# Mutating a minibinder against a VapC9 PIN-like protein

The starting design is a 65-residue helical minibinder set against a VapC9 PIN-like domain-containing protein from Candidatus Micrarchaeota.

Target: MLEAVLDTNFLMLAHQFHVDIFGELRELLGGYKAVTCEGVIRELQRLSLEKGDDSAAARYALKMLKMREVEVKSNAGEVDEWILEYCAKKGAVACTVDKELVEKLKKEGVRVVVLRGKSRLQLA

Starting design: QLSDEELDLLLGLDAGPKPLSDEGLEEMIRDYDATDKSEFNGKAAEIIRRMREELERRRAARAAA

The binder's first two helices lie along the target's R59 to V72 stretch. Its middle section covers target E38 to R46, while a later loop and helix 4 surround target L49. All structures and outcomes here are computed, and none has been tested experimentally.

Each design mutates the parent, the best design so far. Residues belong to the binder unless marked as the target's.

## N41Q

Problem: What does N41Q do in the loop before helix 4?

Solution: Predicted binding is reduced. N41 hydrogen-bonds to the backbone of target S48, L49 and E50, whereas the mutant has no reliable placement. Glutamine's extra carbon probably puts the amide out of register.

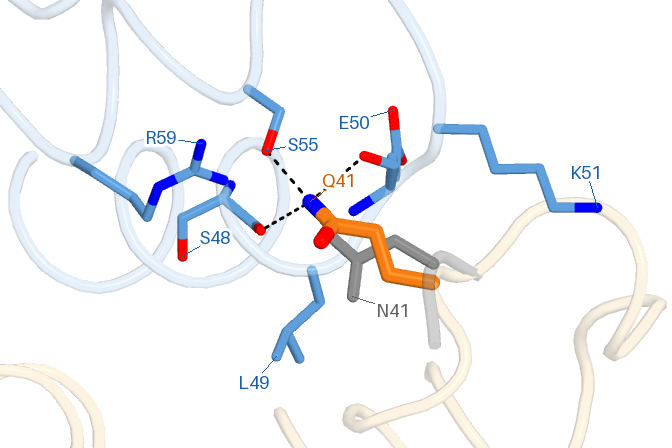
N41Q near target S48 to K51, with the old side chain gray, the new one orange and target residues blue. In every panel, a dashed line is a polar contact in that particular model; only those that persist from model to model count as bonds in the text.

## L9A/L10F

Problem: How does helix 1 respond to L9A/L10F?

Solution: Computed binding goes up, and this becomes the parent. Position 9 gives up target L62 and K63, while position 10 trades target Q45, S48 and R59 for K63. L7 and L11 now meet target R59, and L11 also reaches S48. The helix may sit better, though neither mutation can be credited alone.

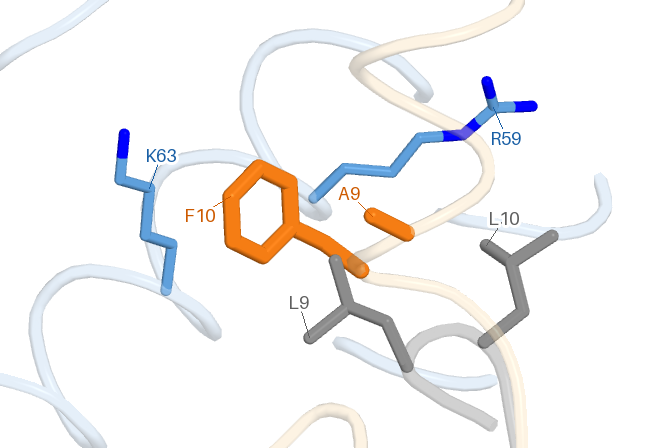
L9A/L10F near target R59 and K63, with the old binder overlaid on the new pose.

## F10Q/D14W

Problem: What follows from F10Q/D14W in the first two helices?

Solution: The pair is expected to hurt. Q10 only grazes target K66, where F10 rested against K63. W14 loses the backbone hydrogen bond to target K66, and its large ring finds no lasting partner.

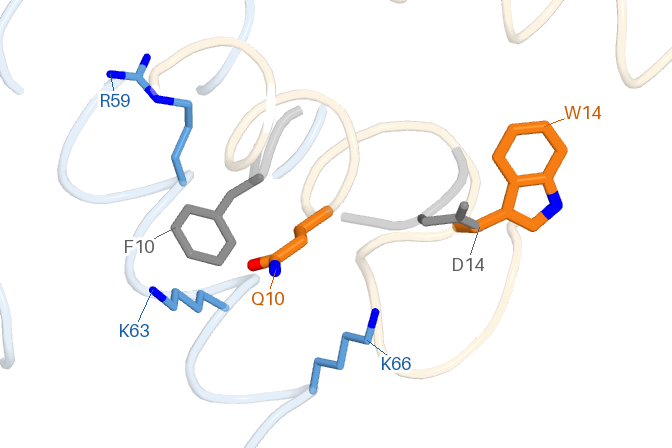
F10Q/D14W beside target R59, K63 and K66.

## D14Y/I48L

Problem: How does D14Y/I48L fare in helices 2 and 4?

Solution: Computed binding falls sharply, leaving no dependable pose. In the parent, D14 bonds to target K66 and I48 touches target L49. Losing the acid beside a lysine could matter, but so could reshaping the side chain at 48.

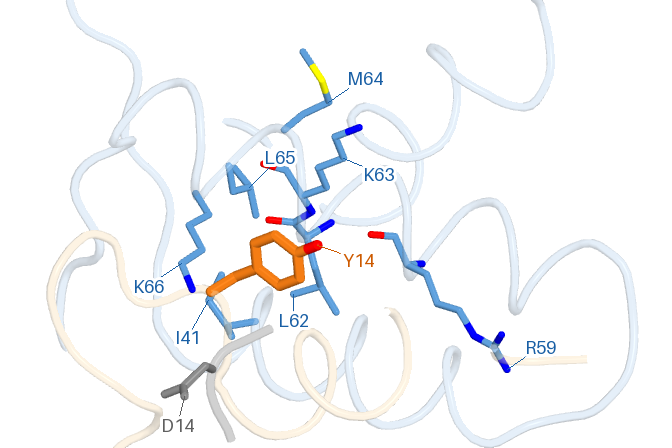
D14Y near target L62 to K66, overlaid on the parent's pose.

## K18L/F40L

Problem: What happens with two new leucines, K18L/F40L?

Solution: They are predicted to weaken binding greatly. Position 18 leaves target V72 and just brushes Q45. L40 keeps target L49 but loses R46, whose long side chain may suit a broad ring better. D14 and P17 also shed contacts.

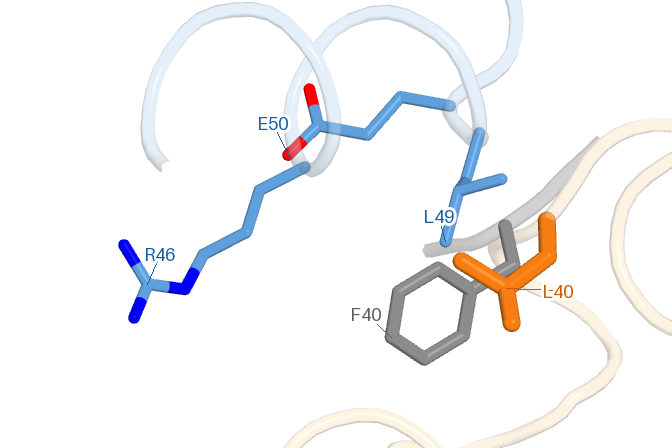
F40L beside target R46, L49 and E50.

## E39D/N41V

Problem: What does E39D/N41V do to the later loop?

Solution: Predicted binding is much reduced, and the pose becomes uncertain. E39 touches the target only lightly, so the likelier cause is valine, which lacks the amide N41 offers to the target backbone.

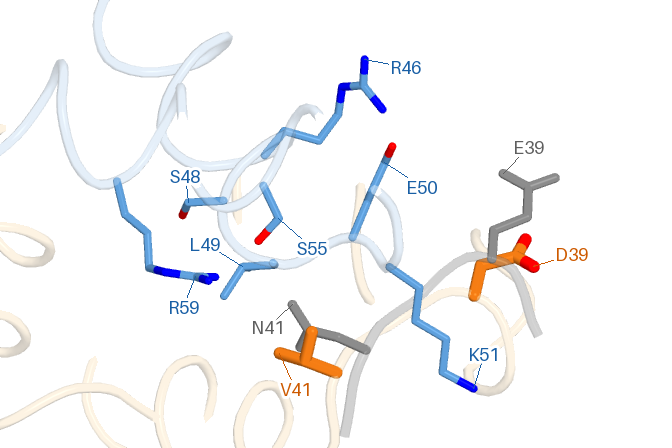
E39D/N41V near target R46 and S48 to K51.

## A15L

Problem: What is the effect of A15L in helix 2?

Solution: It is expected to hurt badly. Alanine sits against target L62, yet the larger leucine hardly reaches it, and both D14 and P17 lose target K66. Extra bulk seems to displace this segment.

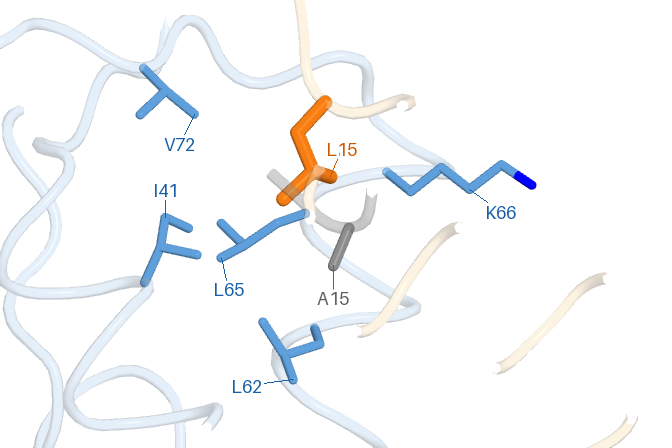
A15L near target L62, L65 and K66, with the old binder overlaid on the new pose.

## F10L/P17D

Problem: What comes of F10L/P17D, which restores one original residue?

Solution: Computed binding drops steeply, with no trustworthy pose. The parent's F10 meets target K63, and P17 nestles among target I41, L65, K66 and V72. Aspartate plausibly suits that largely hydrophobic patch poorly, although its effect is not isolated.

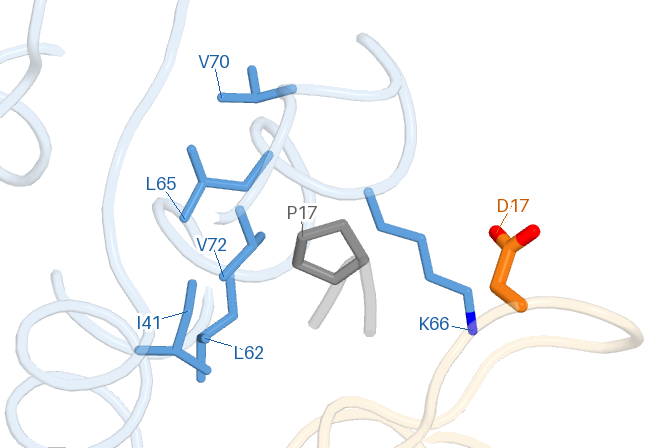
P17D near target I41, L65, K66 and V72, overlaid on the parent's pose.

## P19R

Problem: How does P19R fare in helix 2?

Solution: Predicted binding is reduced. Proline only skims target E38, while arginine lies against target I41 and V72 and hydrogen-bonds to the backbone of L65 and V70. The binder shifts, and L7, F10 and L11 lose earlier contacts. Placing a charge in this hydrophobic patch may cost more than the new bonds repay.

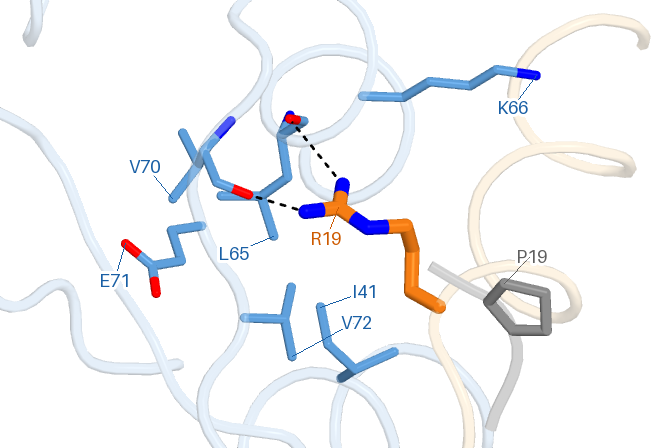
P19R beside target I41, L65, V70 and V72.

## A15I/N41Y

Problem: What do the larger side chains of A15I/N41Y do?

Solution: They are predicted to weaken binding severely, and no clear pose emerges. Isoleucine adds bulk where A15 meets target L62, and tyrosine is unlikely to reproduce N41's close hydrogen bonds to the target backbone. Either could be responsible.

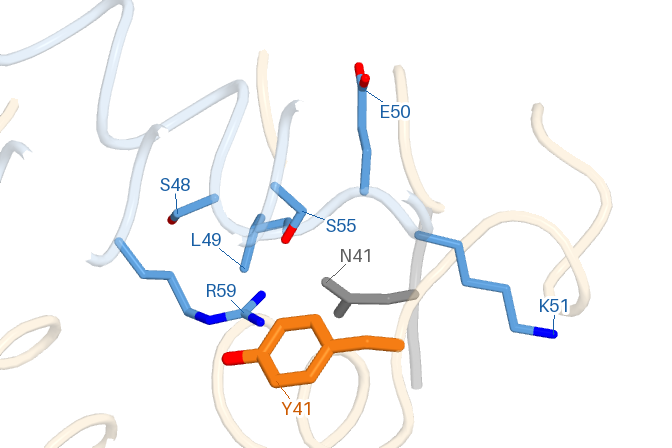
N41Y near target S48 to K51.

## F40N

Problem: How does the later loop respond to F40N?

Solution: Computed binding goes far down, and the binder cannot be placed reliably. F40 covers target R46 and L49, a surface that small, polar asparagine probably cannot shield.

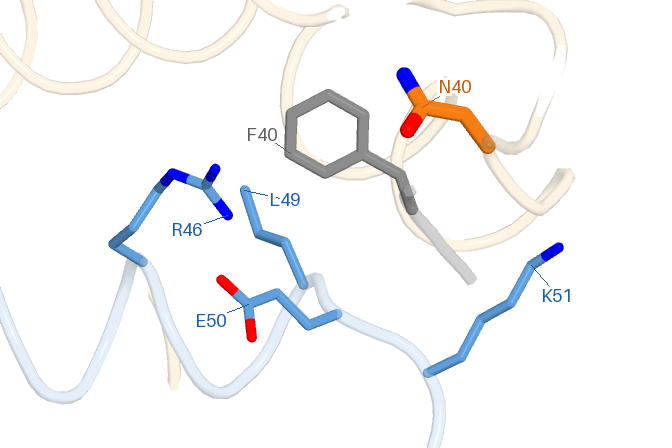
F40N near target R46 and L49, overlaid on the parent's pose.

## L7M/G24I

Problem: What results from L7M/G24I in helices 1 and 3?

Solution: The pair is expected to hurt considerably. M7 loses leucine's contact with target R59. G24 lies just by target E38 and R42, but I24 meets target A56 in a shifted pose. Isoleucine may not fit in glycine's space.

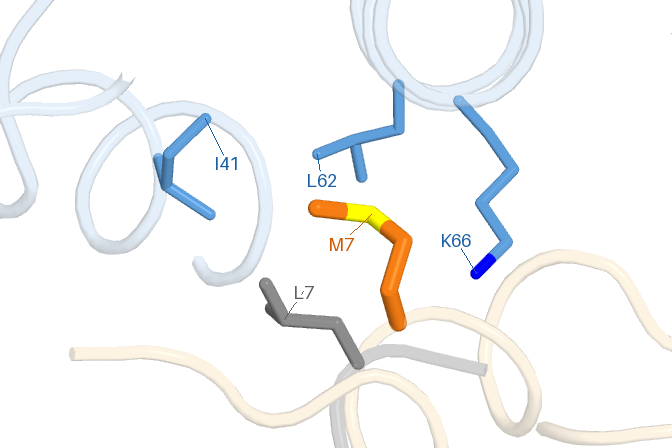
L7M with target I41, L62 and K66, the old binder overlaid on the new pose.

## D8F

Problem: What does an aromatic ring, D8F, do in helix 1?

Solution: Predicted binding is greatly reduced. D8 lightly touches target R59, while F8 makes no persistent contact, and L11 loses R59 too. The acid may complement this basic face, though its slight contact hardly explains so large a drop.

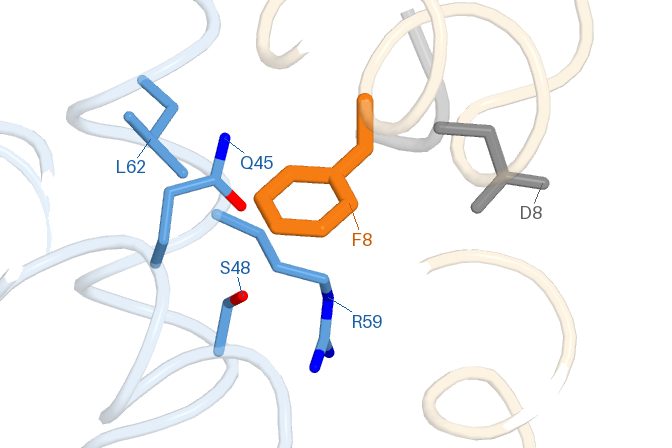
D8F near target R59 and L62, with the old binder overlaid on the new pose.

## A44T

Problem: How does A44T affect the design at helix 4?

Solution: Computed binding falls a long way, and no convincing pose remains. A44 sits directly against target L49, where threonine's branched, polar side chain probably lacks room.

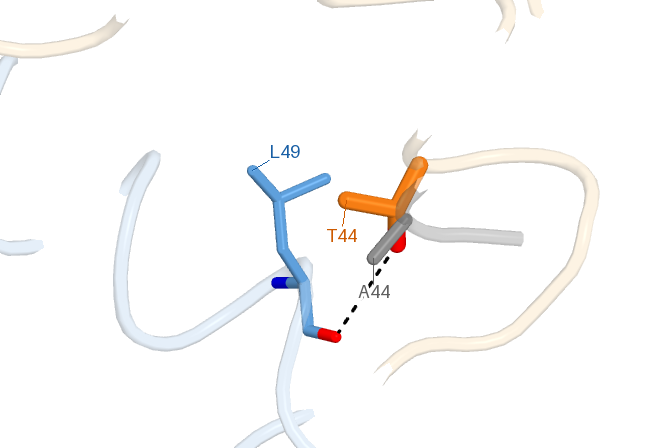
A44T beside target L49.

## P19M

Problem: What does P19M do in helix 2?

Solution: It is predicted to strengthen binding, and this becomes the parent. Where proline grazes target E38, methionine settles among target I41, L62, L65, K66 and V72. The pose shifts: D8 gains a salt bridge with target K63, L11 meets K63, and F10 leaves it. Arginine reaches this patch too, so methionine's advantage is probably length without charge.

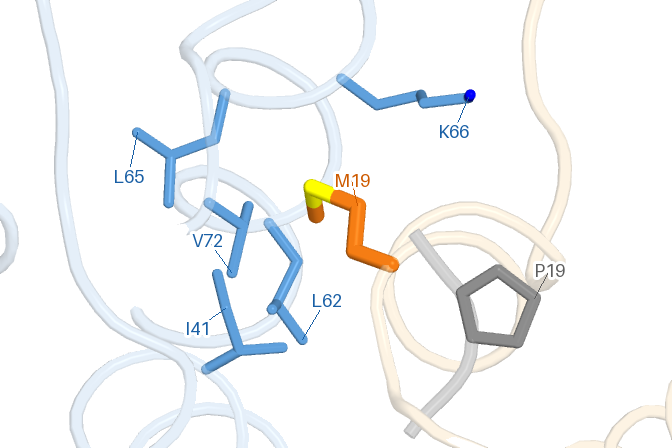
P19M among target I41, L62, L65, K66 and V72.

## K18N/N41Q

Problem: What follows from K18N/N41Q on this parent?

Solution: Predicted binding is strongly reduced. N18 scarcely reaches target K66, which K18 rests against. Q41 keeps hydrogen bonds with target S48 and L49 but loses E50 and K51. This agrees with N41Q alone, though K18N may add to the loss.

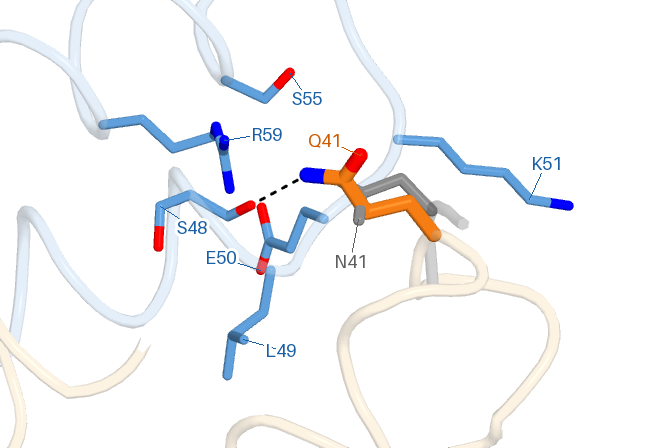
N41Q beside target S48 to K51.

## The resulting design

The best design carries L9A/L10F/P19M. Its predicted binding is much improved over the start, and its interface is modelled with confidence.

Final design: QLSDEELDAFLGLDAGPKMLSDEGLEEMIRDYDATDKSEFNGKAAEIIRRMREELERRRAARAAA

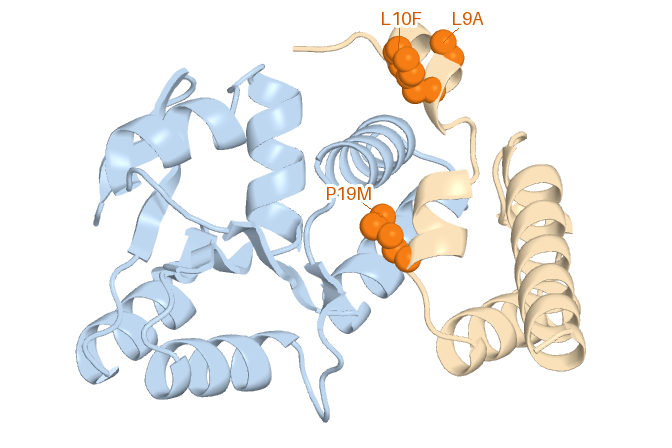
The final complex, with the target pale blue, the binder pale orange and the mutated side chains as orange spheres.

## What this target wants

The predictions favor a long, uncharged side chain at binder position 19, filling the patch around target I41, L62, L65 and V72. Nearby, they favor a small A15 against target L62.

Around target L49, they favor aromatic F40, small A44 and the short amide of N41, which bonds to the target backbone. Every design that replaces N41 has lower computed binding.

In the final model, L7, D8 and L11 hold target K63 through packing and a salt bridge. L20, S21 and M28 cover target E38 to R46, though these three are never varied.

The predictions argue against arginine at 19, extra bulk at 15 or 44, phenylalanine at 8 and a small polar residue at 40.